# Mutating an antibody Fv against riboflavin kinase

The starting design is an antibody Fv modelled against strands, loops and a short helical stretch of riboflavin kinase from a Candidatus Bathyarchaeota archaeon. All structures and binding effects here are computed, not measured.

Target: MAERAKTNLKNHDFLTVGNFEKLICVEGRVFSGSGEGAKFTGLPWFKRQIIEVFGFTPYPGTLNLKLDEEGKRLRRVLEVNPTVIASENGYCRGKCFKARLGFIDVVVIIPEVEGYPDDMLEVVAPVNLRESFGLKDGELVVLSIVLE

Starting design: VH: DVQLQESGPSLVKPSQTLSLTCSVTGDTKRVKAVSWIRKFPGNRLEYMGYVLKEGLPSYNPSLKSRISITRDTSKNQYYLDLNSVTTEDTATYYCANILLDYWGQGTLVTVSA VL: DIVLTQSPATLSVTPGNSVSLSCRASQSDVEYVHWYQQKSHESPRLLIKYARYRESGIPSRFRGRGRGTRFRLSINSVETEDFGMYFCQQFRSNQATFGGGTKLEIK

A model of the two together, with the target as the first chain:
């Protein structure tokens, strides 16, 4: 039952990036979150899975995005076919999606925790996105998210 | 208010290295990473690459063997070096904030014997 | 490889009339485009980001729209200050691609 959503995914389970990818664009505004949902991004098991599945070493922490009503609708579309990252001891699994923010390949994460806001996305990247792009709270960004 | 300004030689001989500086002044915290772009005669724009504040560069594959983009954060300066230039490298060179929302004035560089 | 195809290459218009500029992305790249204006002897100026959001200070007569591989920039009631080059642009992993441009000129 709880183990059904626990999977170890490999890079070959994703669509080839570049040629005929189907993408959606999700708009969000940067905000400062509590940090709890992003806490596991520094853990060894999370880091290993991001490297194995998405091919980059994650910078610890997440960029948090607030969604409007259209963003919430699109998030529900994404959640039909998520990639699920397996968790270790005491942490919830996360739905993950390959994406891009400007020049940077990133991963969008929706933690599988009860009560997680329906108007929020978290972004994991190989660099500190706020510092590298000078992003401030309230600033509009757009994620190009890979479907399937 | 932030300003980016390109500087360097306006004339470079073939086979030499073209070296340009992008100086960021004013509200310098608004520019954390810099892109370089050039515009050829005929209005074609070409993205050349970027450098992040941490010093991590990325280059257009067509230029990768010849290009270097670096920075000195203590001076708020970013640098473009393009090796082994030919007349095909004659262009107006721009630096810009990494997301291309703030651009410098541009500097025309002519490559000629 | 991303190709952004802008059309027409040149668009002649009488001030006061409205125009629409086209930018089409190759099918392999369906991200939003950004629109730039470049007047003679000036640097490019960002007008519209993410297909539809005007930058601060851009007049409301500029409107962007589009999704997928087809994007348009509309200029309602063109003013004499609007003449110049217009470029669309997309980000890619570690690169950016520009369209070939549309020259907007007085008829």
């Amino acid at each position: 039952m709880a183990e059904r959503a626990k999977t170890n995914l490999k890079n070959h389970d994703f669509l080839t990036v570049g040629n005929f990818e189907k993408l959606i664009c999700v708009e969000g505004r940067v905000f400062s979150g509590s940090g709890e949902g992003a806490k596991f991004t520094g853990l060894p098991w999370f880091k290993r899975q991001i490297i194995e599945v998405f091919g980059f070493t994650p910078y610890p922490g997440t960029l948090n995005l607030k969604l409007d009503e259209e963003g919430k609708r699109l998030r529900r579309v994404l959640e039909v076919n998520p990639t699920v990252i397996a968790s270790e001891n005491g942490y919830c699994r996360g739905k993950c999606f390959k994406a891009r923010l400007g020049f940077i390949d990133v991963v969008v994460i929706i933690p599988e925790v009860e009560g997680y806001p329906d108007d929020m996305l978290e972004v994991v990247a190989p660099v500190n996105l706020r510092e590298s792009f000078g992003l401030k709270d309230g600033e509009l960004v757009v994620l190009s998210i890979v479907l399937e | 208010d932030v300003q980016l300004q390109e500087s360097g030689p306006s004339l470079v001989k073939p086979s030499q290295t073209l070296s340009l500086t992008c100086s960021v002044t004013g509200d310098t915290k608004r520019v954390k990473a810099v892109s370089w772009i050039r515009k050829f005669p005929g209005n074609r724009l070409e993205y050349m690459g970027y450098v992040l504040k941490e010093g991590l560069p990325s280059y257009n594959p067509s230029l990768k063997s010849r290009i270097s983009i670096t920075r000195d954060t203590s001076k708020n300066q970013y640098y473009l070096d393009l090796n082994s230039v030919t007349t095909e490298d004659t262009a107006t060179y721009y630096c810009a904030n990494i997301l291309l929302d703030y651009w410098g004035q541009g500097t025309l560089v002519t490559v000629s014997a | 490889d991303i190709v952004l195809t802008q059309s027409p290459a040149t668009l002649s218009v009488t001030p006061g009339n409205s125009v629409s500029l086209s930018c089409r992305a190759s099918q392999s790249d369906v991200e939003y485009v950004h629109w730039y204006q470049q007047k003679s002897h000036e640097s490019p100026r960002l007008l519209i980001k993410y297909a539809r959001y005007r930058e601060s200070g851009i007049p409301s007569r500029f409107r962007g729209r589009g999704r997928g591989t087809r994007f348009r920039l509309s200029i309602n009631s063109v003013e004499t200050e609007d003449f110049g080059m217009y470029f669309c642009q997309q980000f890619r992993s570690n690169q950016a691609t520009f369209g070939g441009g549309t020259k907007l000129e007085i008829k």

Numbering is sequential along each chain. Binder residues are marked VH or VL, and unmarked ones belong to the target.

Both chains surround F103, while VH I98 and VH L99 cover F133. VL tyrosines lie across C25 and L140 to V142. Salt bridges join VH K53 to E131, VL E31 to R100, and VL R52 to E27. Each candidate is built on the incumbent, the best design so far.

## VL E to L at position 31

VL E31 pairs with R100 and rests against S144. The leucine variant is predicted to engage the target far less strongly than the incumbent. No reliable pose emerges, but losing the charge pair is a plausible cause.

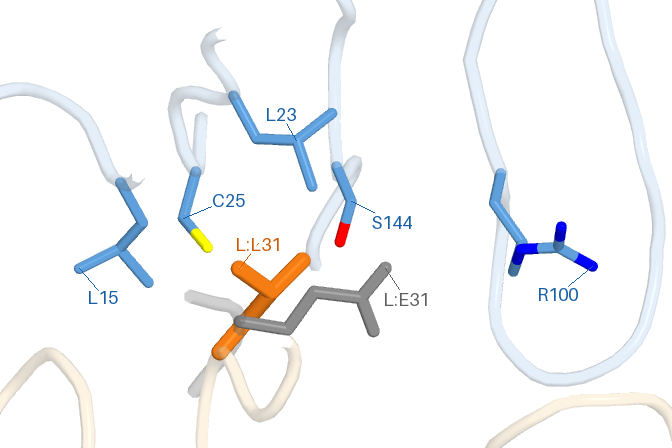
VL E to L at position 31 near R100 and S144, with the old side chain gray, the new orange and target residues blue. Each close-up shows one of several predicted models, with close polar atoms joined by dashes; a bond that most other predictions lack is treated as absent in the text.

## VH Y to D at 50; VL E to Y at 31, Y to R at 53, A to M at 96

VH Y50 and VL A96 touch F103, VL E31 pairs with R100, and VL Y53 contacts E27 and L140. Given these mutations, the binder will likely bind far worse. Its placement is uncertain, and no single mutation can be blamed.

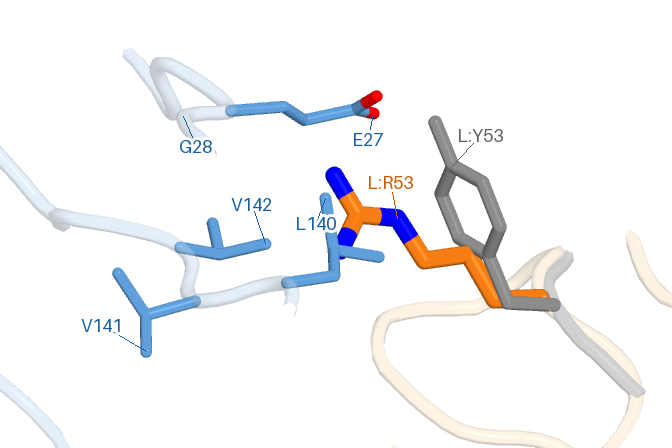
VL Y to R at position 53, overlaid on the earlier pose near E27 and L140.

## VH L to Y at position 56

VH L56 has no steady target contact. Carrying tyrosine, the binder is predicted to bind far worse than the incumbent. The contacts do not explain this.

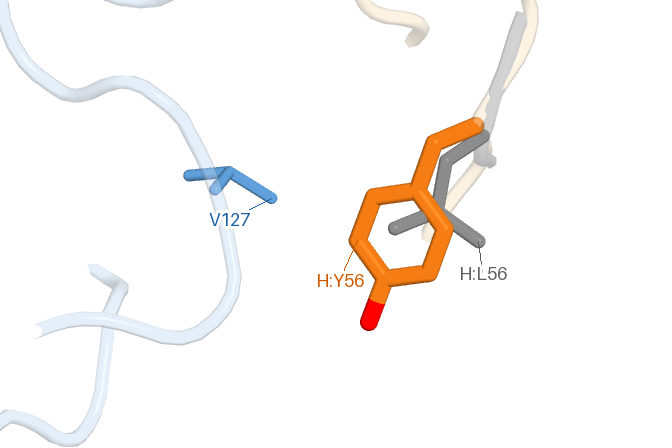
VH L to Y at position 56, overlaid on the earlier pose near V127.

## VH I to V at position 98

VH I98 lies against F103 and F133. With valine, predicted binding goes down. The pose is unresolved, though removing a methyl group may loosen packing in this setting.

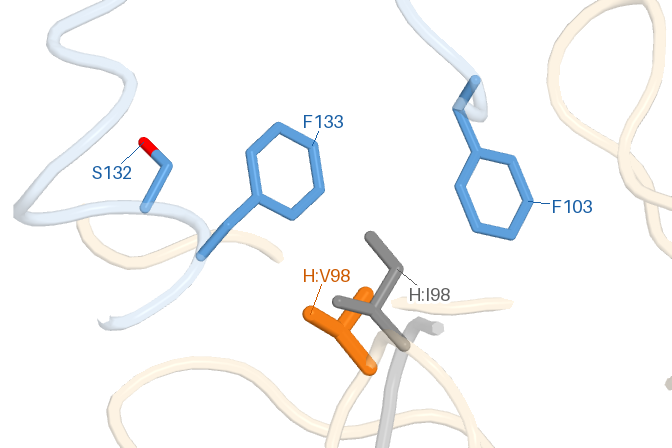
VH I to V at position 98, near F103 and F133.

## VL N to P at position 94

VL N94 shares a backbone hydrogen bond with F103. With proline in place, modelled binding rises, and this candidate becomes the incumbent.

The proline makes no steady contact, but VH R30 now meets K136, and VL D29 gains contact with L15 and a backbone hydrogen bond to T16. Proline restricts the backbone, so it may shape CDR-L3 in a way that reseats the Fv.

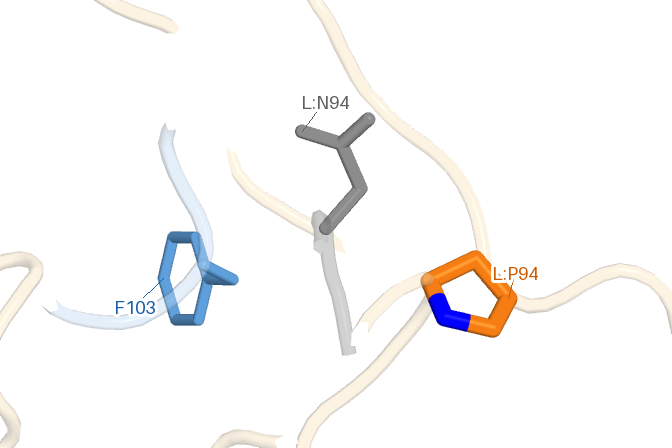
VL N to P at position 94, near F103.

## VH Y to F at 50; VL S to G at 28, Y to T at 53, F to R at 91

VH Y50 and VL F91 touch F103, VL S28 meets V17 and G18, and VL Y53 contacts E27 and L140. This variant is expected to bind far worse. It has no dependable pose; arginine's charge beside nonpolar F103 is one possible cost among several.

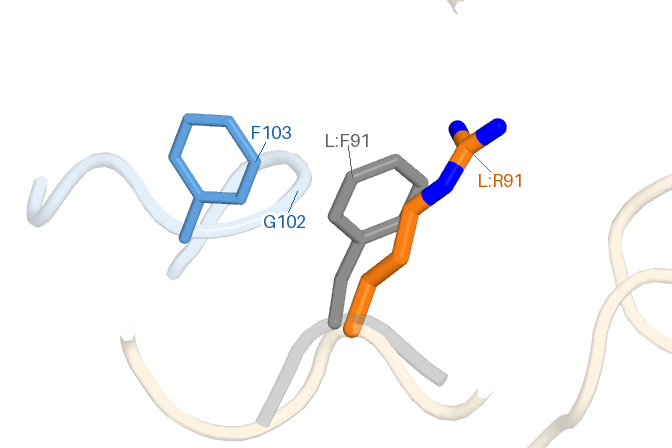
VL F to R at position 91, overlaid on the earlier pose near G102 and F103.

## VH L to I at position 52

VH L52 rests on V127. The isoleucine variant is predicted to engage the target far less strongly than the incumbent. Branching nearer the backbone may fit these surroundings poorly, but no clear pose confirms it.

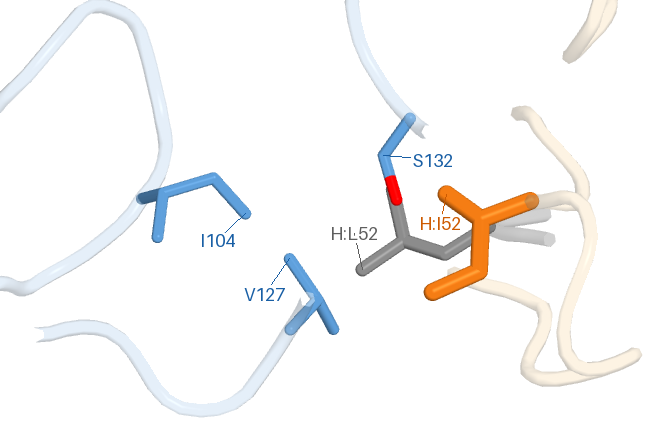
VH L to I at position 52, near I104, V127 and S132.

## VH K to H at 53; VL D to T at 29, E to K at 31, F to I at 91

VH K53 pairs with E131 and VL E31 with R100. VL D29 meets L15 and T16, and VL F91 covers G102 and F103. Given these mutations, the binder will likely bind far worse. Its position is unresolved, and disrupting two salt bridges may contribute.

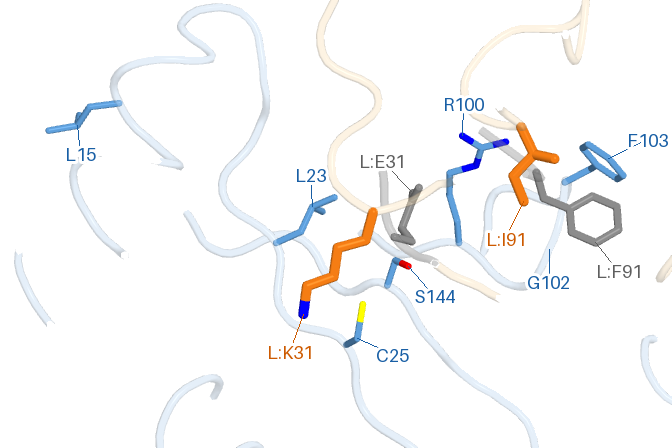
VL E to K at position 31 and F to I at position 91, near R100 and F103.

## VL D to E at position 29

VL D29 touches L15 and hydrogen-bonds to the T16 backbone. Carrying glutamate, the binder is predicted to bind far worse than the incumbent. No trustworthy pose results, but the unchanged charge suggests that the extra length is responsible.

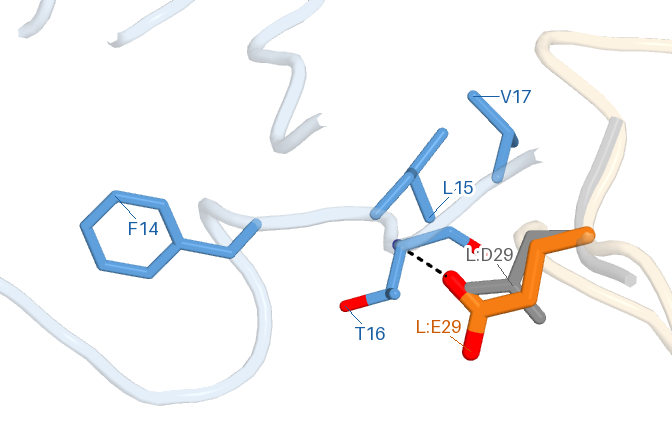
VL D to E at position 29, near L15 and T16.

## VH L to I at 52; VL Y to H at 53, F to L at 91, A to M at 96

VH L52 touches V127, VL Y53 meets E27 and L140, and VL F91 covers G102 and F103. VL A96 currently lacks a steady contact. With these mutations, predicted binding goes up, and all four enter the incumbent.

VH I52 sits against S132 and F133, and VL H53 keeps the E27 hydrogen bond. VL L91 only grazes F103, which gains VL M96 and loses VH Y50. VH K32 forms a salt bridge with E131, and VH L99 reaches L135. Both VH I52 and VL M96 appear in earlier losing candidates, so the gain probably reflects joint repacking.

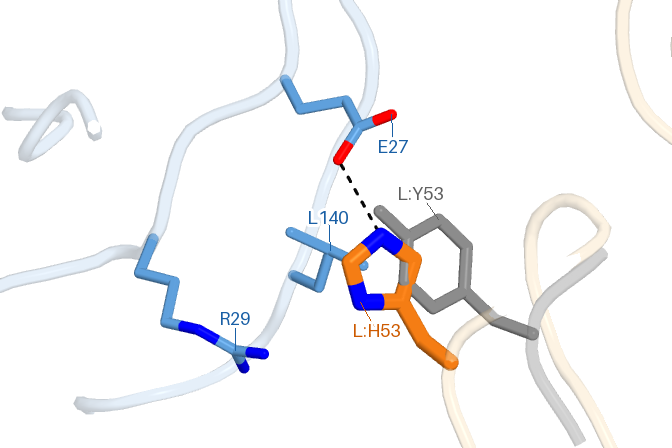
VL Y to H at position 53, near E27, R29 and L140.

## VH L to Y at position 56, revisited

VH L56 still has no steady contact. With tyrosine in place, computed binding rises, giving a new incumbent.

The ring lies against I104, P126 and V127. VH Y50 gains F133, while VH K53 loses its salt bridge to E131. The same mutation fares badly in the starting design, so the intervening changes probably position the larger ring to use this nonpolar patch.

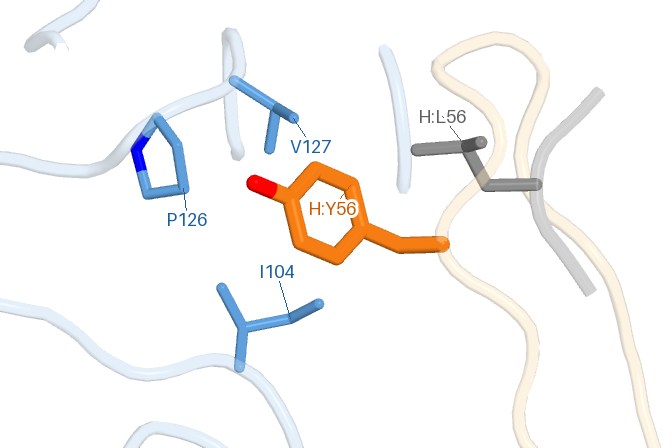
VH L to Y at position 56, near I104, P126 and V127.

## VH A to V at 33, I to G at 52; VL K to Y at 49, Y to F at 50

VH A33 brushes S132, and VH I52 contacts V127, S132 and F133. VL K49 pairs with E139, and VL Y50 covers L140 and V142. This variant is expected to bind far worse. Lost isoleucine packing and a lost salt bridge are possible causes, though the pose is uncertain and neither is tested alone.

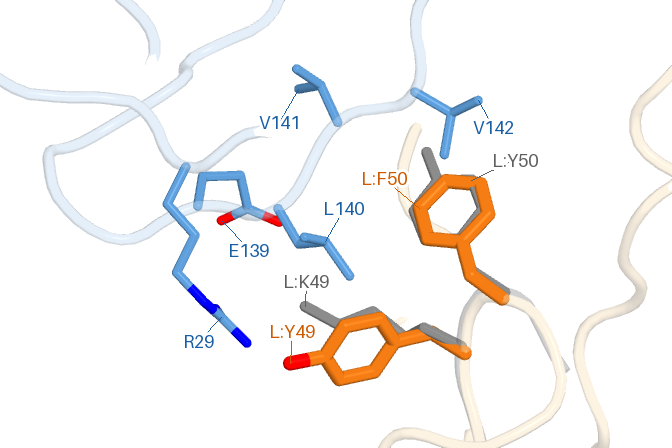
VL K to Y at position 49 and Y to F at position 50, overlaid on the earlier pose near E139, L140 and V142.

## VL L to F at position 91

VL L91 makes only glancing contact with F103. The phenylalanine variant is predicted to engage the target far less strongly than the incumbent. It cannot be placed reliably, but this isolated reversal suggests that the repacked interface no longer accommodates the original ring.

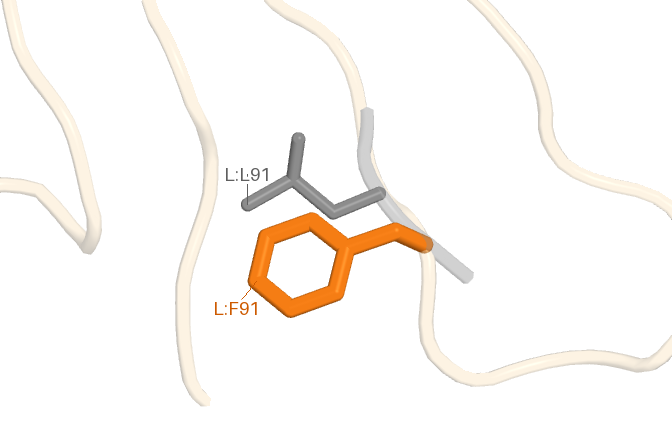
VL L to F at position 91, with no target residue close enough to draw.

## VL R to Y at position 92

VL R92 hydrogen-bonds through its backbone to R100, despite their like charges. Given tyrosine, the binder will likely bind far worse. The contacts offer no clear reason, since the mutation removes an apparent repulsion.

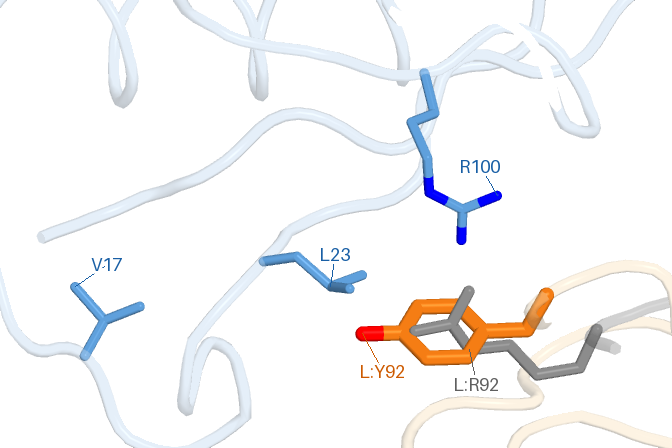
VL R to Y at position 92, near V17, L23 and R100.

## VH I to V at position 98, revisited

VH I98 now touches only F133. Carrying valine, the binder is predicted to bind about like the incumbent, which stays. Valine still reaches F133, so the extra methyl may matter only when this position also contacts F103.

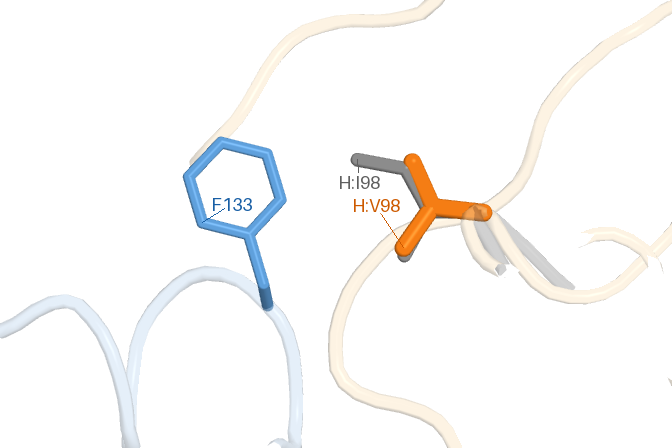
VH I to V at position 98, near F133.

## What the target wants from a binder

The best design overall is predicted to bind far better than the start. It carries VH I52 and VH Y56, with VL H53, VL L91, VL P94 and VL M96.

Final design: VH: DVQLQESGPSLVKPSQTLSLTCSVTGDTKRVKAVSWIRKFPGNRLEYMGYVIKEGYPSYNPSLKSRISITRDTSKNQYYLDLNSVTTEDTATYYCANILLDYWGQGTLVTVSA VL: DIVLTQSPATLSVTPGNSVSLSCRASQSDVEYVHWYQQKSHESPRLLIKYARHRESGIPSRFRGRGRGTRFRLSINSVETEDFGMYFCQQLRSPQMTFGGGTKLEIK

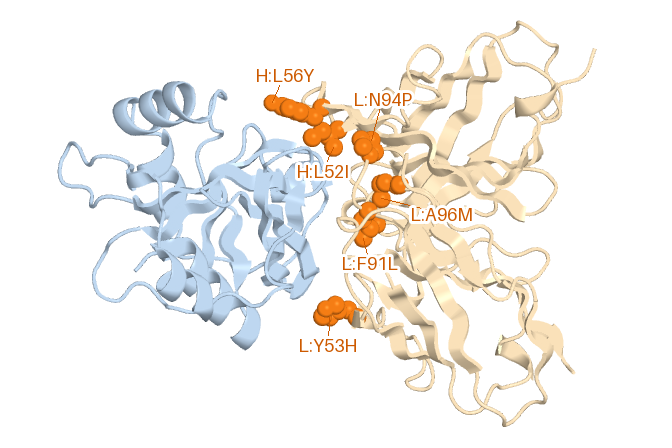
The final complex, with the target pale blue, the binder pale orange and side chains changed from the start as orange spheres.

The predictions favor nonpolar cover for two target phenylalanines: VL P94 and VL M96 on F103, and VH Y50, VH I52 and isoleucine or valine at VH 98 on F133. In that arrangement they favor tyrosine at VH 56, over I104, P126 and V127, and leucine at VL 91.

Along the strands, the favored design lays VL Y32, VL Y50 and VL H53 across C25, L140 and V142, with hydrogen bonds to E27. Positive side chains meet the target's acids: VL R52 at E27, VL K49 at E139 and VH K32 at E131.

In the backgrounds tried, the predictions disfavor replacing VL E31, lengthening VL D29, putting tyrosine at VL 92 and restoring phenylalanine at VL 91. Preferences at VH 52, 56 and 98 depend on the rest of the interface, so a rejected mutation can merit another look once the packing changes.